The starting design was a helical minibinder of 67 residues, modelled with its first and third helices lying against Mini-ribonuclease 3 from Thermicanus.

Target sequence: MEGYFHKNPLERNPALLNALTLAYLGDSIYEVYVRYALIAQGKVNPHRLHREAIRFVAAKGQSRQLERIKEELTTEEEAIVRRARNSKPNHSPKHTVVKDYLQATAFEALISYLFLTGKKERMEELIDLGIKEILKEAESK

Starting binder: SDFEIMFLARRFFRDYDLSPSDQAKVMRRFRRYYRAYRASNDDGEGDGYVEDLARLFLKAVEEVLSQ

The predicted pose of the binder on its target:
Amino acid sequence: MEGYFHKNPLERNPALLNALTLAYLGDSIYEVYVRYALIAQGKVNPHRLHREAIRFVAAKGQSRQLERIKEELTTEEEAIVRRARNSKPNHSPKHTVVKDYLQATAFEALISYLFLTGKKERMEELIDLGIKEILKEAESK
Amino acid sequence: SDFEIMFLARRFFRDYDLSPSDQAKVMRRFRRYYRAYRASNDDGEGDGYVEDLARLFLKAVEEVLSQ
Repeated sequence: MEGYFHKNPLERNPALLNALTLAYLGDSIYEVYVRYALIAQGKVNPHRLHREAIRFVAAKGQSRQLERIKEELTTEEEAIVRRARNSKPNHSPKHTVVKDYLQATAFEALISYLFLTGKKERMEELIDLGIKEILKEAESK
Repeated sequence: SDFEIMFLARRFFRDYDLSPSDQAKVMRRFRRYYRAYRASNDDGEGDGYVEDLARLFLKAVEEVLSQ
């Protein structure tokens, strides 16, 4: 963590922040990478760029991303994800929309946690895995 | 607070292609449900808090779409 964030450090351990607070920050961080990836592909039409970005940053896309990377997570990362999902004990949501929402919150919280703890390379590795998969789906159309 | 409501709504509306009018209707319903939820749950952010909010939001969306 360099520059602005080093000069303005958090007083609280990021692992102790509320899951929605973490996700709030993680939502913005992830969107920066998504928008950059689309622009780097040559997608510069603002209307198309917006529509394309939704596939990544919408709850469905983030839920798929989390499922893709879950076997790659460390014990520490799994703990962050589990806490951020904040699921009821012994409960699996039947509604796909609710499930995706919980998964997206957990994904964004994980991104935020890695960013705030100075693990930028690890964060970017996990982001890249998901972006590659979603771009692969776009090629098949 | 209003930030929780707006943040959750932003992500949800990314998944649904709703008109601005329908989004406004959803937000009015969700705010009402959220207030009732908070009044009944003094402990705040217990187990299942995010899940409960997502359910209330989905309920509001489904009601607007069924009209």

On helix 1, Phe3 and Phe7 rested on the target's Tyr24, while Arg10, Arg11 and Arg14 faced the target's acidic Asp27, Glu31 and Glu108. Helix 3 and the loop before it ran along the target from Asn86 to Leu102. Every structure here, and every gain, loss or tie, was a computational estimate rather than a measurement.

The first candidate, E51R, replaced a helix 3 glutamate that hydrogen bonded to the target's His91 and Lys88 backbone and touched Leu102. It ranked lower than the starting design. Arginine kept only the Leu102 contact, probably because it could not accept those hydrogen bonds and brought positive charge near Lys88.

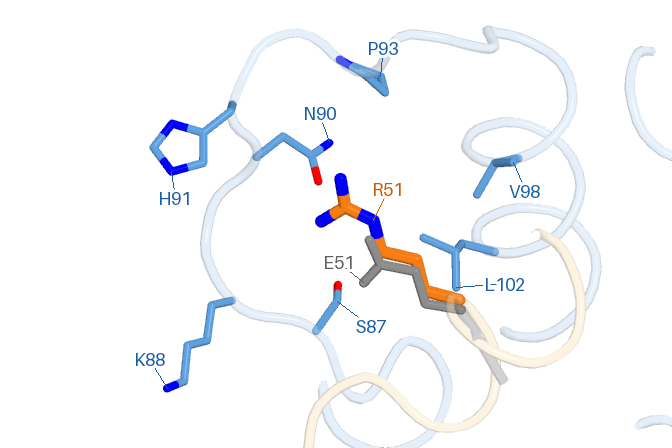
E51R near target Lys88, His91 and Leu102, with the old side chain gray, the new one orange and target residues blue. The close-ups each come from a single predicted structure, whose polar contacts are dashed; some don't hold up in repeat predictions, and the text doesn't count them.

R11K changed an arginine that lay across the target's Tyr101 and Ala104, hydrogen bonded to Thr105 and paired with Glu108. It was predicted to be tolerated, with no gain. Lysine retained Tyr101 and the salt bridge and found the target's Gln62, so either cation seemed adequate.

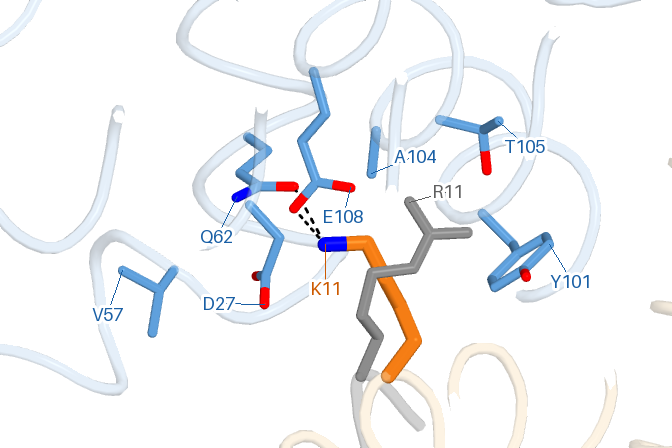
R11K with target Gln62, Tyr101, Thr105 and Glu108.

The binder's Arg14 formed salt bridges with the target's Asp27 and Glu31 and a hydrogen bond to the Val57 backbone. R14K left the ranking about level. Lysine lost the backbone bond but held both salt bridges, suggesting that charge mattered more.

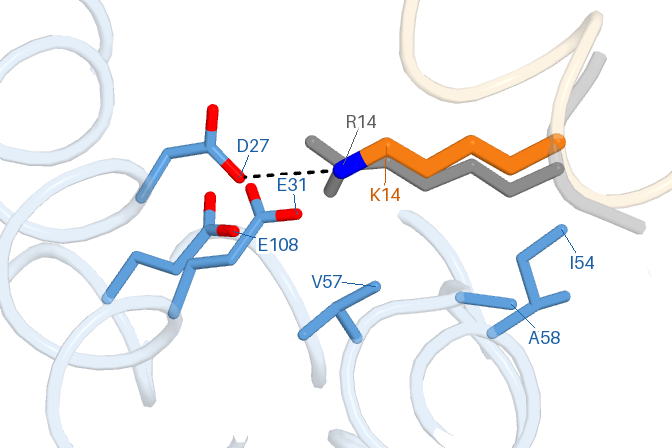
R14K with target Asp27, Glu31 and Val57.

E51K returned to the glutamate bonded to the target's Lys88 backbone and His91. This mutation was expected to reduce affinity. No reliable binding arrangement emerged, but the result agreed with E51R in suggesting that a cation did not suit this spot.

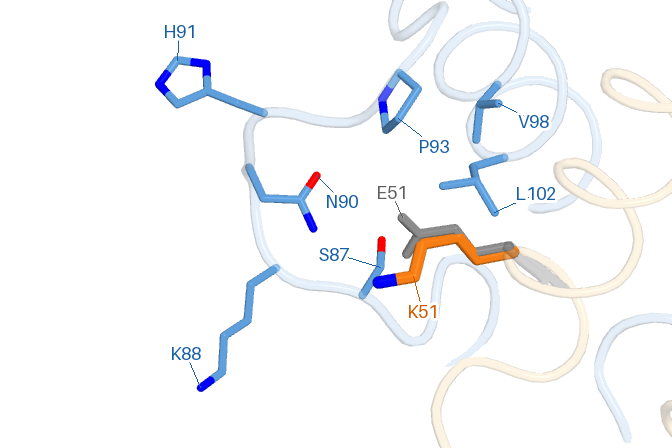
E51K near target Lys88, His91 and Pro93.

V50Q altered a helix 3 valine nestled against the target's Leu20 and Leu102. It ranked higher and became the current lead. Glutamine kept Leu20 and reached the target's Asn86, whose loop also gained a backbone hydrogen bond with binder Tyr49. A longer, polar side chain may have bridged helix and loop better.

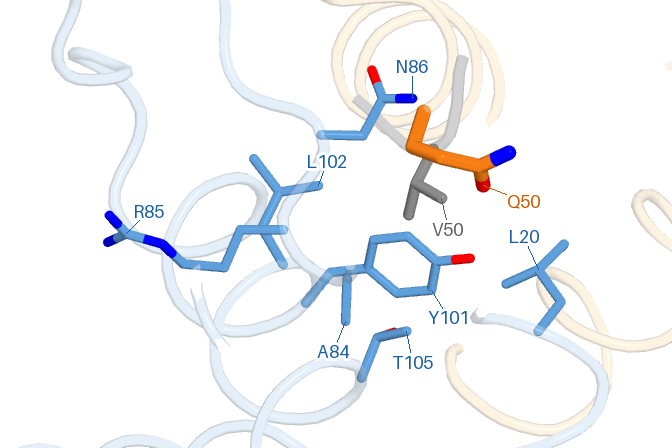
V50Q among target Leu20, Asn86 and Leu102.

Next came L8I, R11W, G48L and E62Y together. Binder Leu8 and Arg11 had touched the target's Tyr101, with Arg11 also bridging to Glu108; Gly48 had bonded to Asn86, and Glu62 had grazed His95. The combination was inferior by the score. Tryptophan made broad contact but gave up the salt bridge, and Leu48 kept only part of the bonding to Asn86. Either could have contributed.

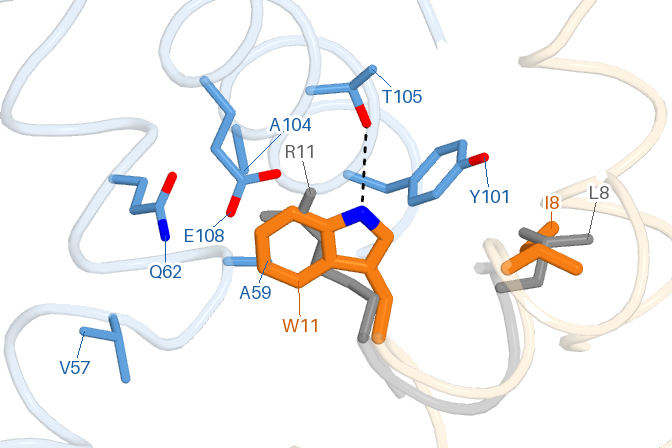
R11W and L8I near target Gln62, Tyr101 and Glu108.

R10N removed a helix 1 salt bridge to the target's Asp27. Predicted affinity was essentially unchanged. Asparagine hardly reached Asp27, so this bridge appeared dispensable, perhaps because binder Arg14 engaged the same acid.

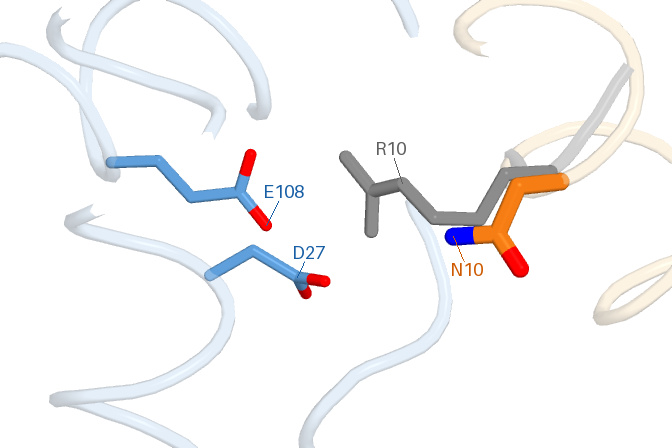
R10N near target Asp27 and Glu108.

E4K and R14I changed a glutamate resting on the target's Leu20 and the arginine that engaged Asp27 and Val57. The pair ranked below the current lead. Lys4 still touched Leu20, whereas Ile14 only brushed the target's Ile54. Losing the cation beside an acidic patch was the likelier cause, though it was not tested alone.

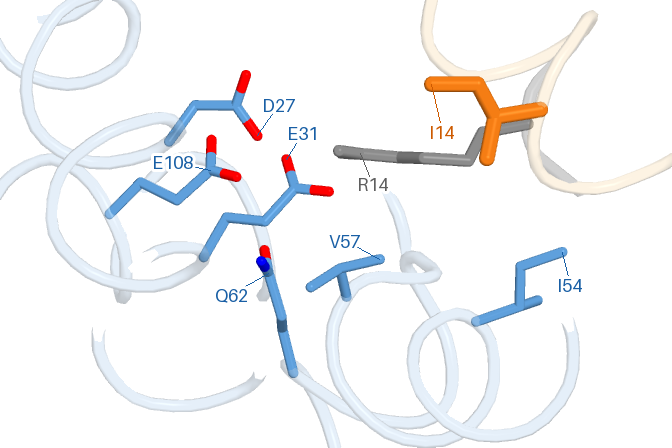
R14I with target Asp27, Glu31, Ile54 and Val57.

Another candidate combined E4R, D15Q, R55A and L58I. In the current lead, Glu4 touched the target's Leu20, Asp15 bonded to the Ala59 backbone, Arg55 sat near the like-charged Lys88, and Leu58 covered His95 and Val97. The set was predicted to be damaging. Arg4 and Ile58 preserved their contacts and Ala55 made little, while Gln15 and binder Arg14 both lost hydrogen bonds to the target backbone, a plausible cost.

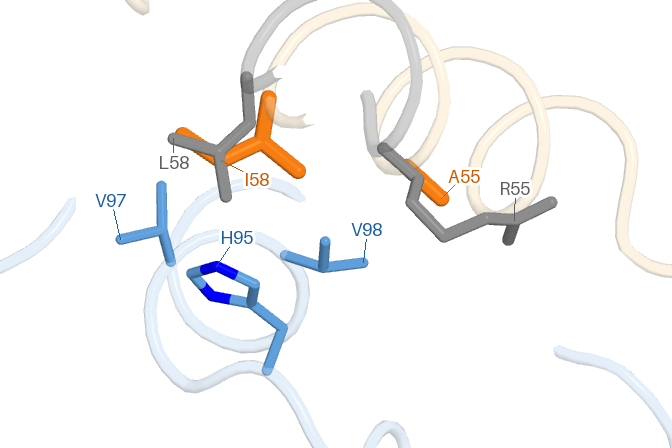
L58I and R55A beside target His95, Val97 and Val98.

R10Y, R11K, Q50Y and R55E arrived together. The binder's Arg10 and Arg11 had paired with the target's Asp27 and Glu108, Gln50 had touched Leu20 and Asn86, and Arg55 had been close to Lys88. This candidate was expected to enhance affinity, and all four mutations were carried forward. Tyr10 hydrogen bonded to Asp27, Lys11 bridged both acids, and Tyr50 kept its predecessor's partners. Glu55 bonded to the target's His95 and touched Val98, probably relieving charge repulsion too. R11K alone had been neutral earlier, but the credit could not be divided.

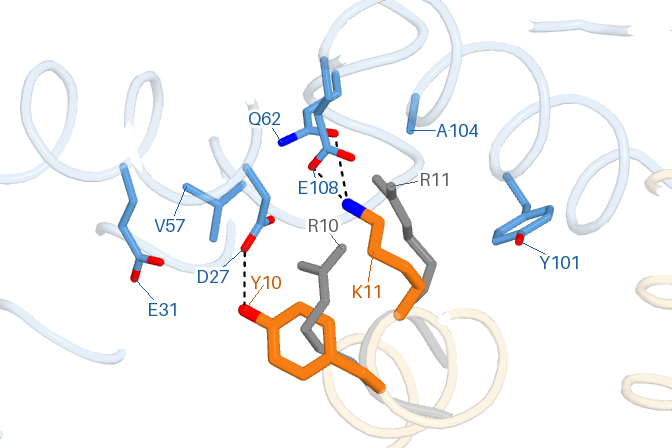
R11K and R10Y with target Asp27, Gln62, Tyr101 and Glu108.

F3H replaced a phenylalanine lying on the target's Leu20 and Tyr24. It ranked far lower. Histidine found no lasting contact, and binder Phe7 lost touch with the target's Leu20 and Tyr101. A smaller, more polar ring apparently could not anchor the helix on this hydrophobic patch.

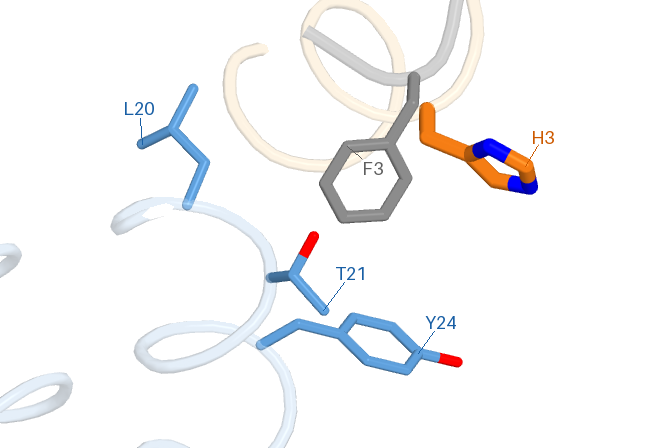
F3H beside target Leu20, Thr21 and Tyr24.

L8P, K11E, Y50I and E51K involved both binding helices. Binder Leu8 had touched the target's Tyr101, Lys11 had bridged Asp27 and Glu108, Tyr50 had met Leu20 and Asn86, and Glu51 had bonded to His91. The result was greatly inferior by the score, and the binder could not be placed with confidence. A proline within a helix and two charge reversals were all suspects, with E51K already unfavorable alone.

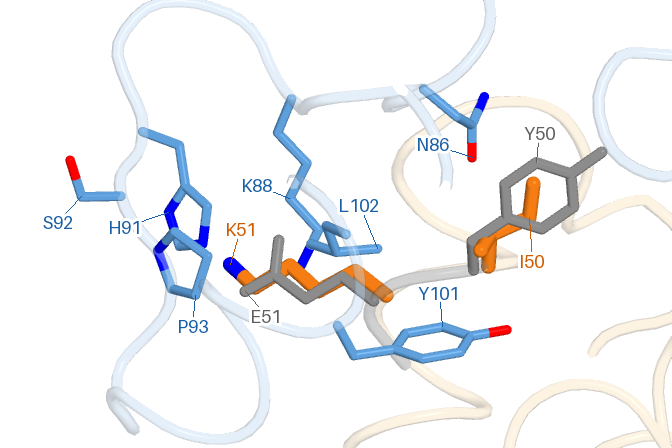
Y50I and E51K laid onto the earlier design's pose, near target Asn86, Lys88 and His91.

A54G removed a helix 3 methyl group tucked against the target's Val98 and Tyr101. A drop in affinity was predicted. Glycine scarcely touched Val98, probably leaving a gap, and its flexibility may also have loosened the helix.

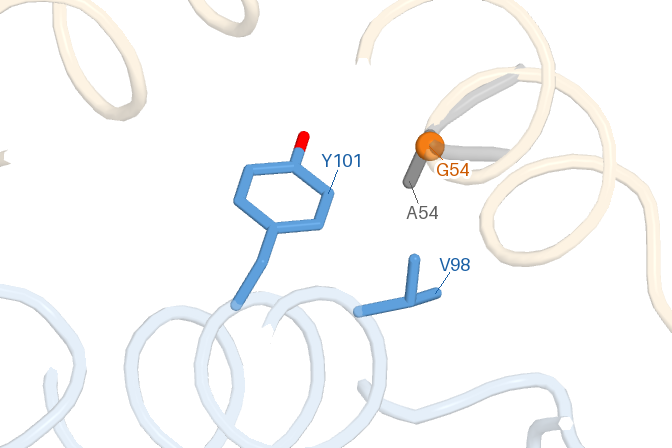
A54G opposite target Val98 and Tyr101.

Y16F took the hydroxyl off a tyrosine that just grazed the target's Val97. The candidate ranked alongside the current lead. Phenylalanine settled more closely against Val97, but this peripheral contact apparently added little.

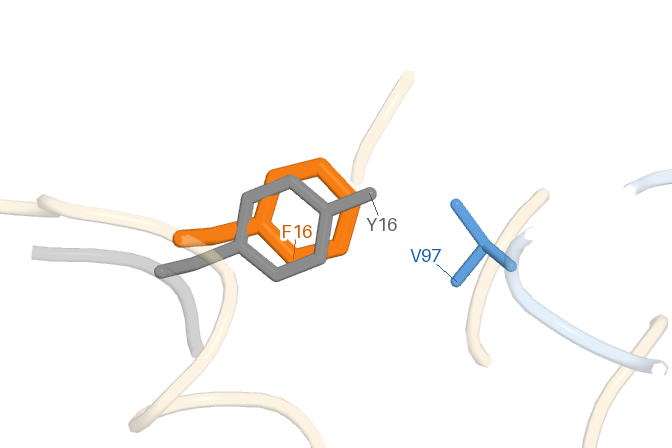
Y16F next to target Val97.

D17E and K59R changed a loop residue and a helix 3 residue, neither in regular contact with the target. The pair was predicted to be advantageous and became the current lead. The longer Glu17 reached the target's Ile54, while Arg59 still made no lasting contact. Elsewhere, binder Asp15 gained a hydrogen bond to the target's Tyr101, and binder Tyr50 gained one to Thr105. Other contacts were lost, however, so the cause remained uncertain.

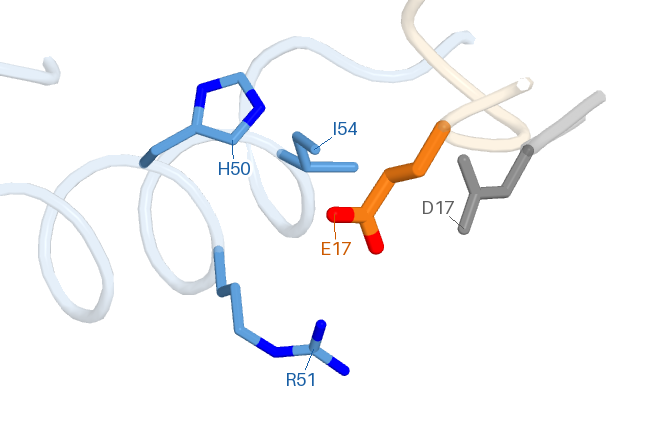
D17E near target His50, Arg51 and Ile54.

K11E, R14L, G48Y and D52N were then combined. Binder Lys11 had paired with the target's Glu108, Arg14 with Asp27 and Glu31, and Asp52 with Lys88, while Gly48 had skimmed Asn86 and Lys88. Affinity was expected to fall sharply. All those salt bridges vanished, and Glu11 faced like charges on Asp27 and Glu108. That probably outweighed the new contacts of Tyr48 with the target's Asn86, Ser87 and His91.

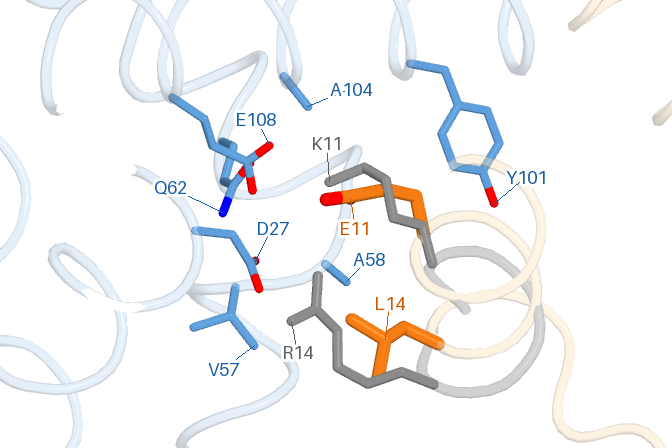
K11E and R14L near target Asp27, Ala58 and Glu108.

S40K, D47E, L56M and Q67E lay mostly away from the interface, with only binder Asp47 brushing the target's Lys88 and Pro89. They made no clear difference to the ranking. Glu47 leaned on Pro89 and the other three stayed clear of the target, consistent with tolerant positions.

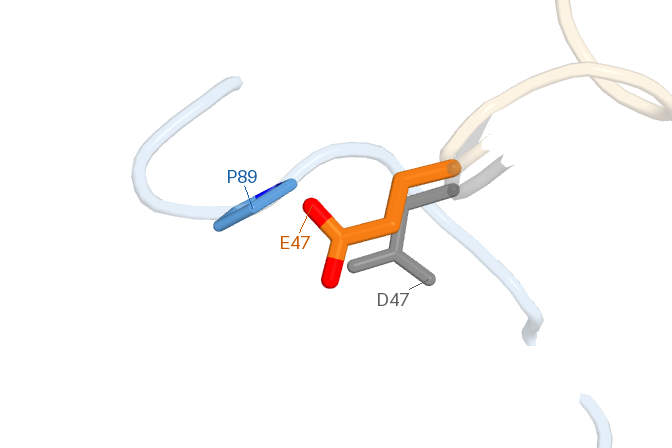
D47E beside target Pro89.

F7V, K11M, E17R and E51D each changed a contact residue. Phe7 had covered the target's Ala23 and Tyr24, Lys11 had paired with Glu108, Glu17 had touched Ile54, and Glu51 had bonded to Lys88 and His91. The combination was predicted to be severely damaging. Without a trustworthy pose, the smaller side chain at 7, the altered charges and the shorter acid at 51 all remained possible causes.

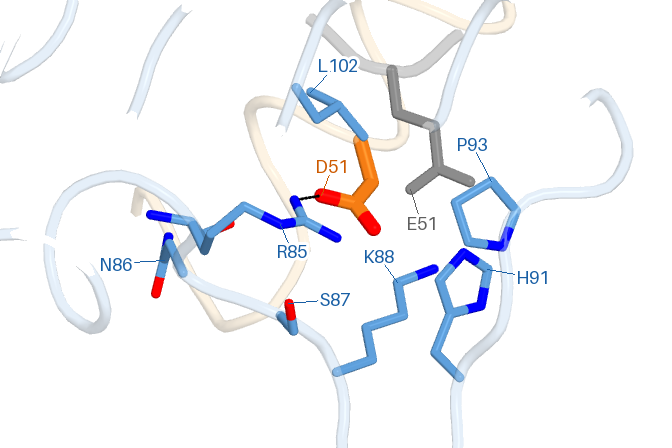
E51D near target Lys88, His91 and Pro93.

E4A, D47P, L58A and Q67E replaced Glu4 on the target's Leu20, Asp47 at the edge of Lys88 and Pro89, Leu58 on His95 and Val97, and the free-standing Gln67. The score was about even with the current lead. Ala4 and Pro47 made only faint contact and binder Ala58 kept just His95, suggesting that the original side chains contributed little.

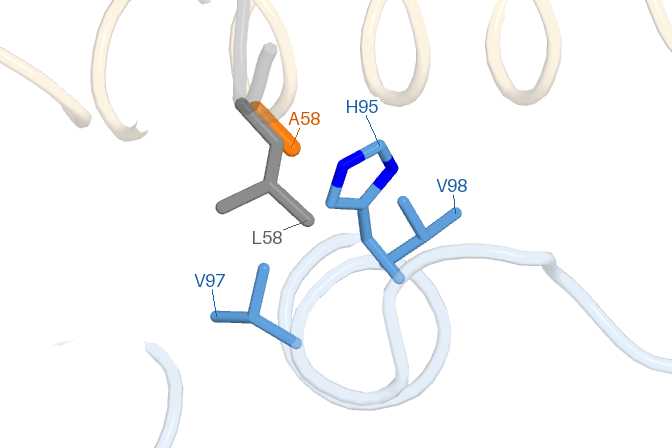
L58A with target His95, Val97 and Val98.

The best design was therefore the one completed by D17E and K59R. Relative to the start it also carried R10Y, R11K, V50Y and R55E, and it ranked far higher, with a confidently predicted interface.

Final binder: SDFEIMFLAYKFFRDYELSPSDQAKVMRRFRRYYRAYRASNDDGEGDGYYEDLAELFLRAVEEVLSQ

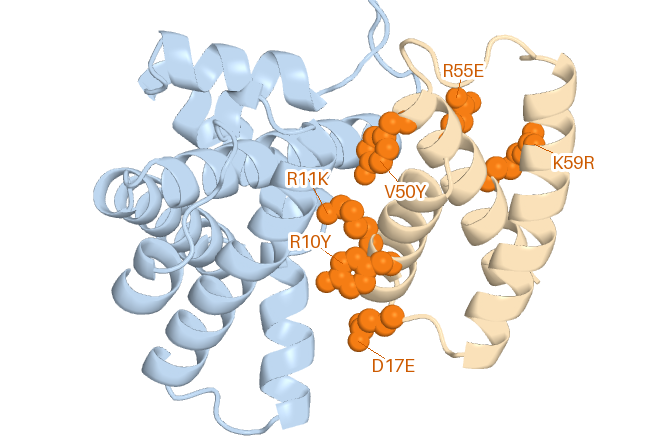
The final complex, with the target pale blue, the binder pale orange and side chains that differ from the start as orange spheres.

Overall, the predictions favored hydrophobic cover for the target's Leu20 and Tyr24, with phenylalanine at binder position 3 and probably at 7. They favored lysine or arginine at binder positions 11 and 14, facing the target's Asp27, Glu31 and Glu108, while position 10 did not need a charge.

On helix 3, the predictions favored glutamate at 51 for the target's Lys88 backbone and His91, alanine over glycine at 54, and a longer side chain with a polar tip at 50, either glutamine or tyrosine. Tyr10, Glu17, Glu55 and Arg59 in the binder had support only in combination, and positions 4, 16, 47 and 58 looked flexible. The clearest things to avoid were a cation at 51, histidine at 3 and glycine at 54. Removing the positive charge at 11 or 14 also accompanied a lower ranking every time, although always alongside other mutations.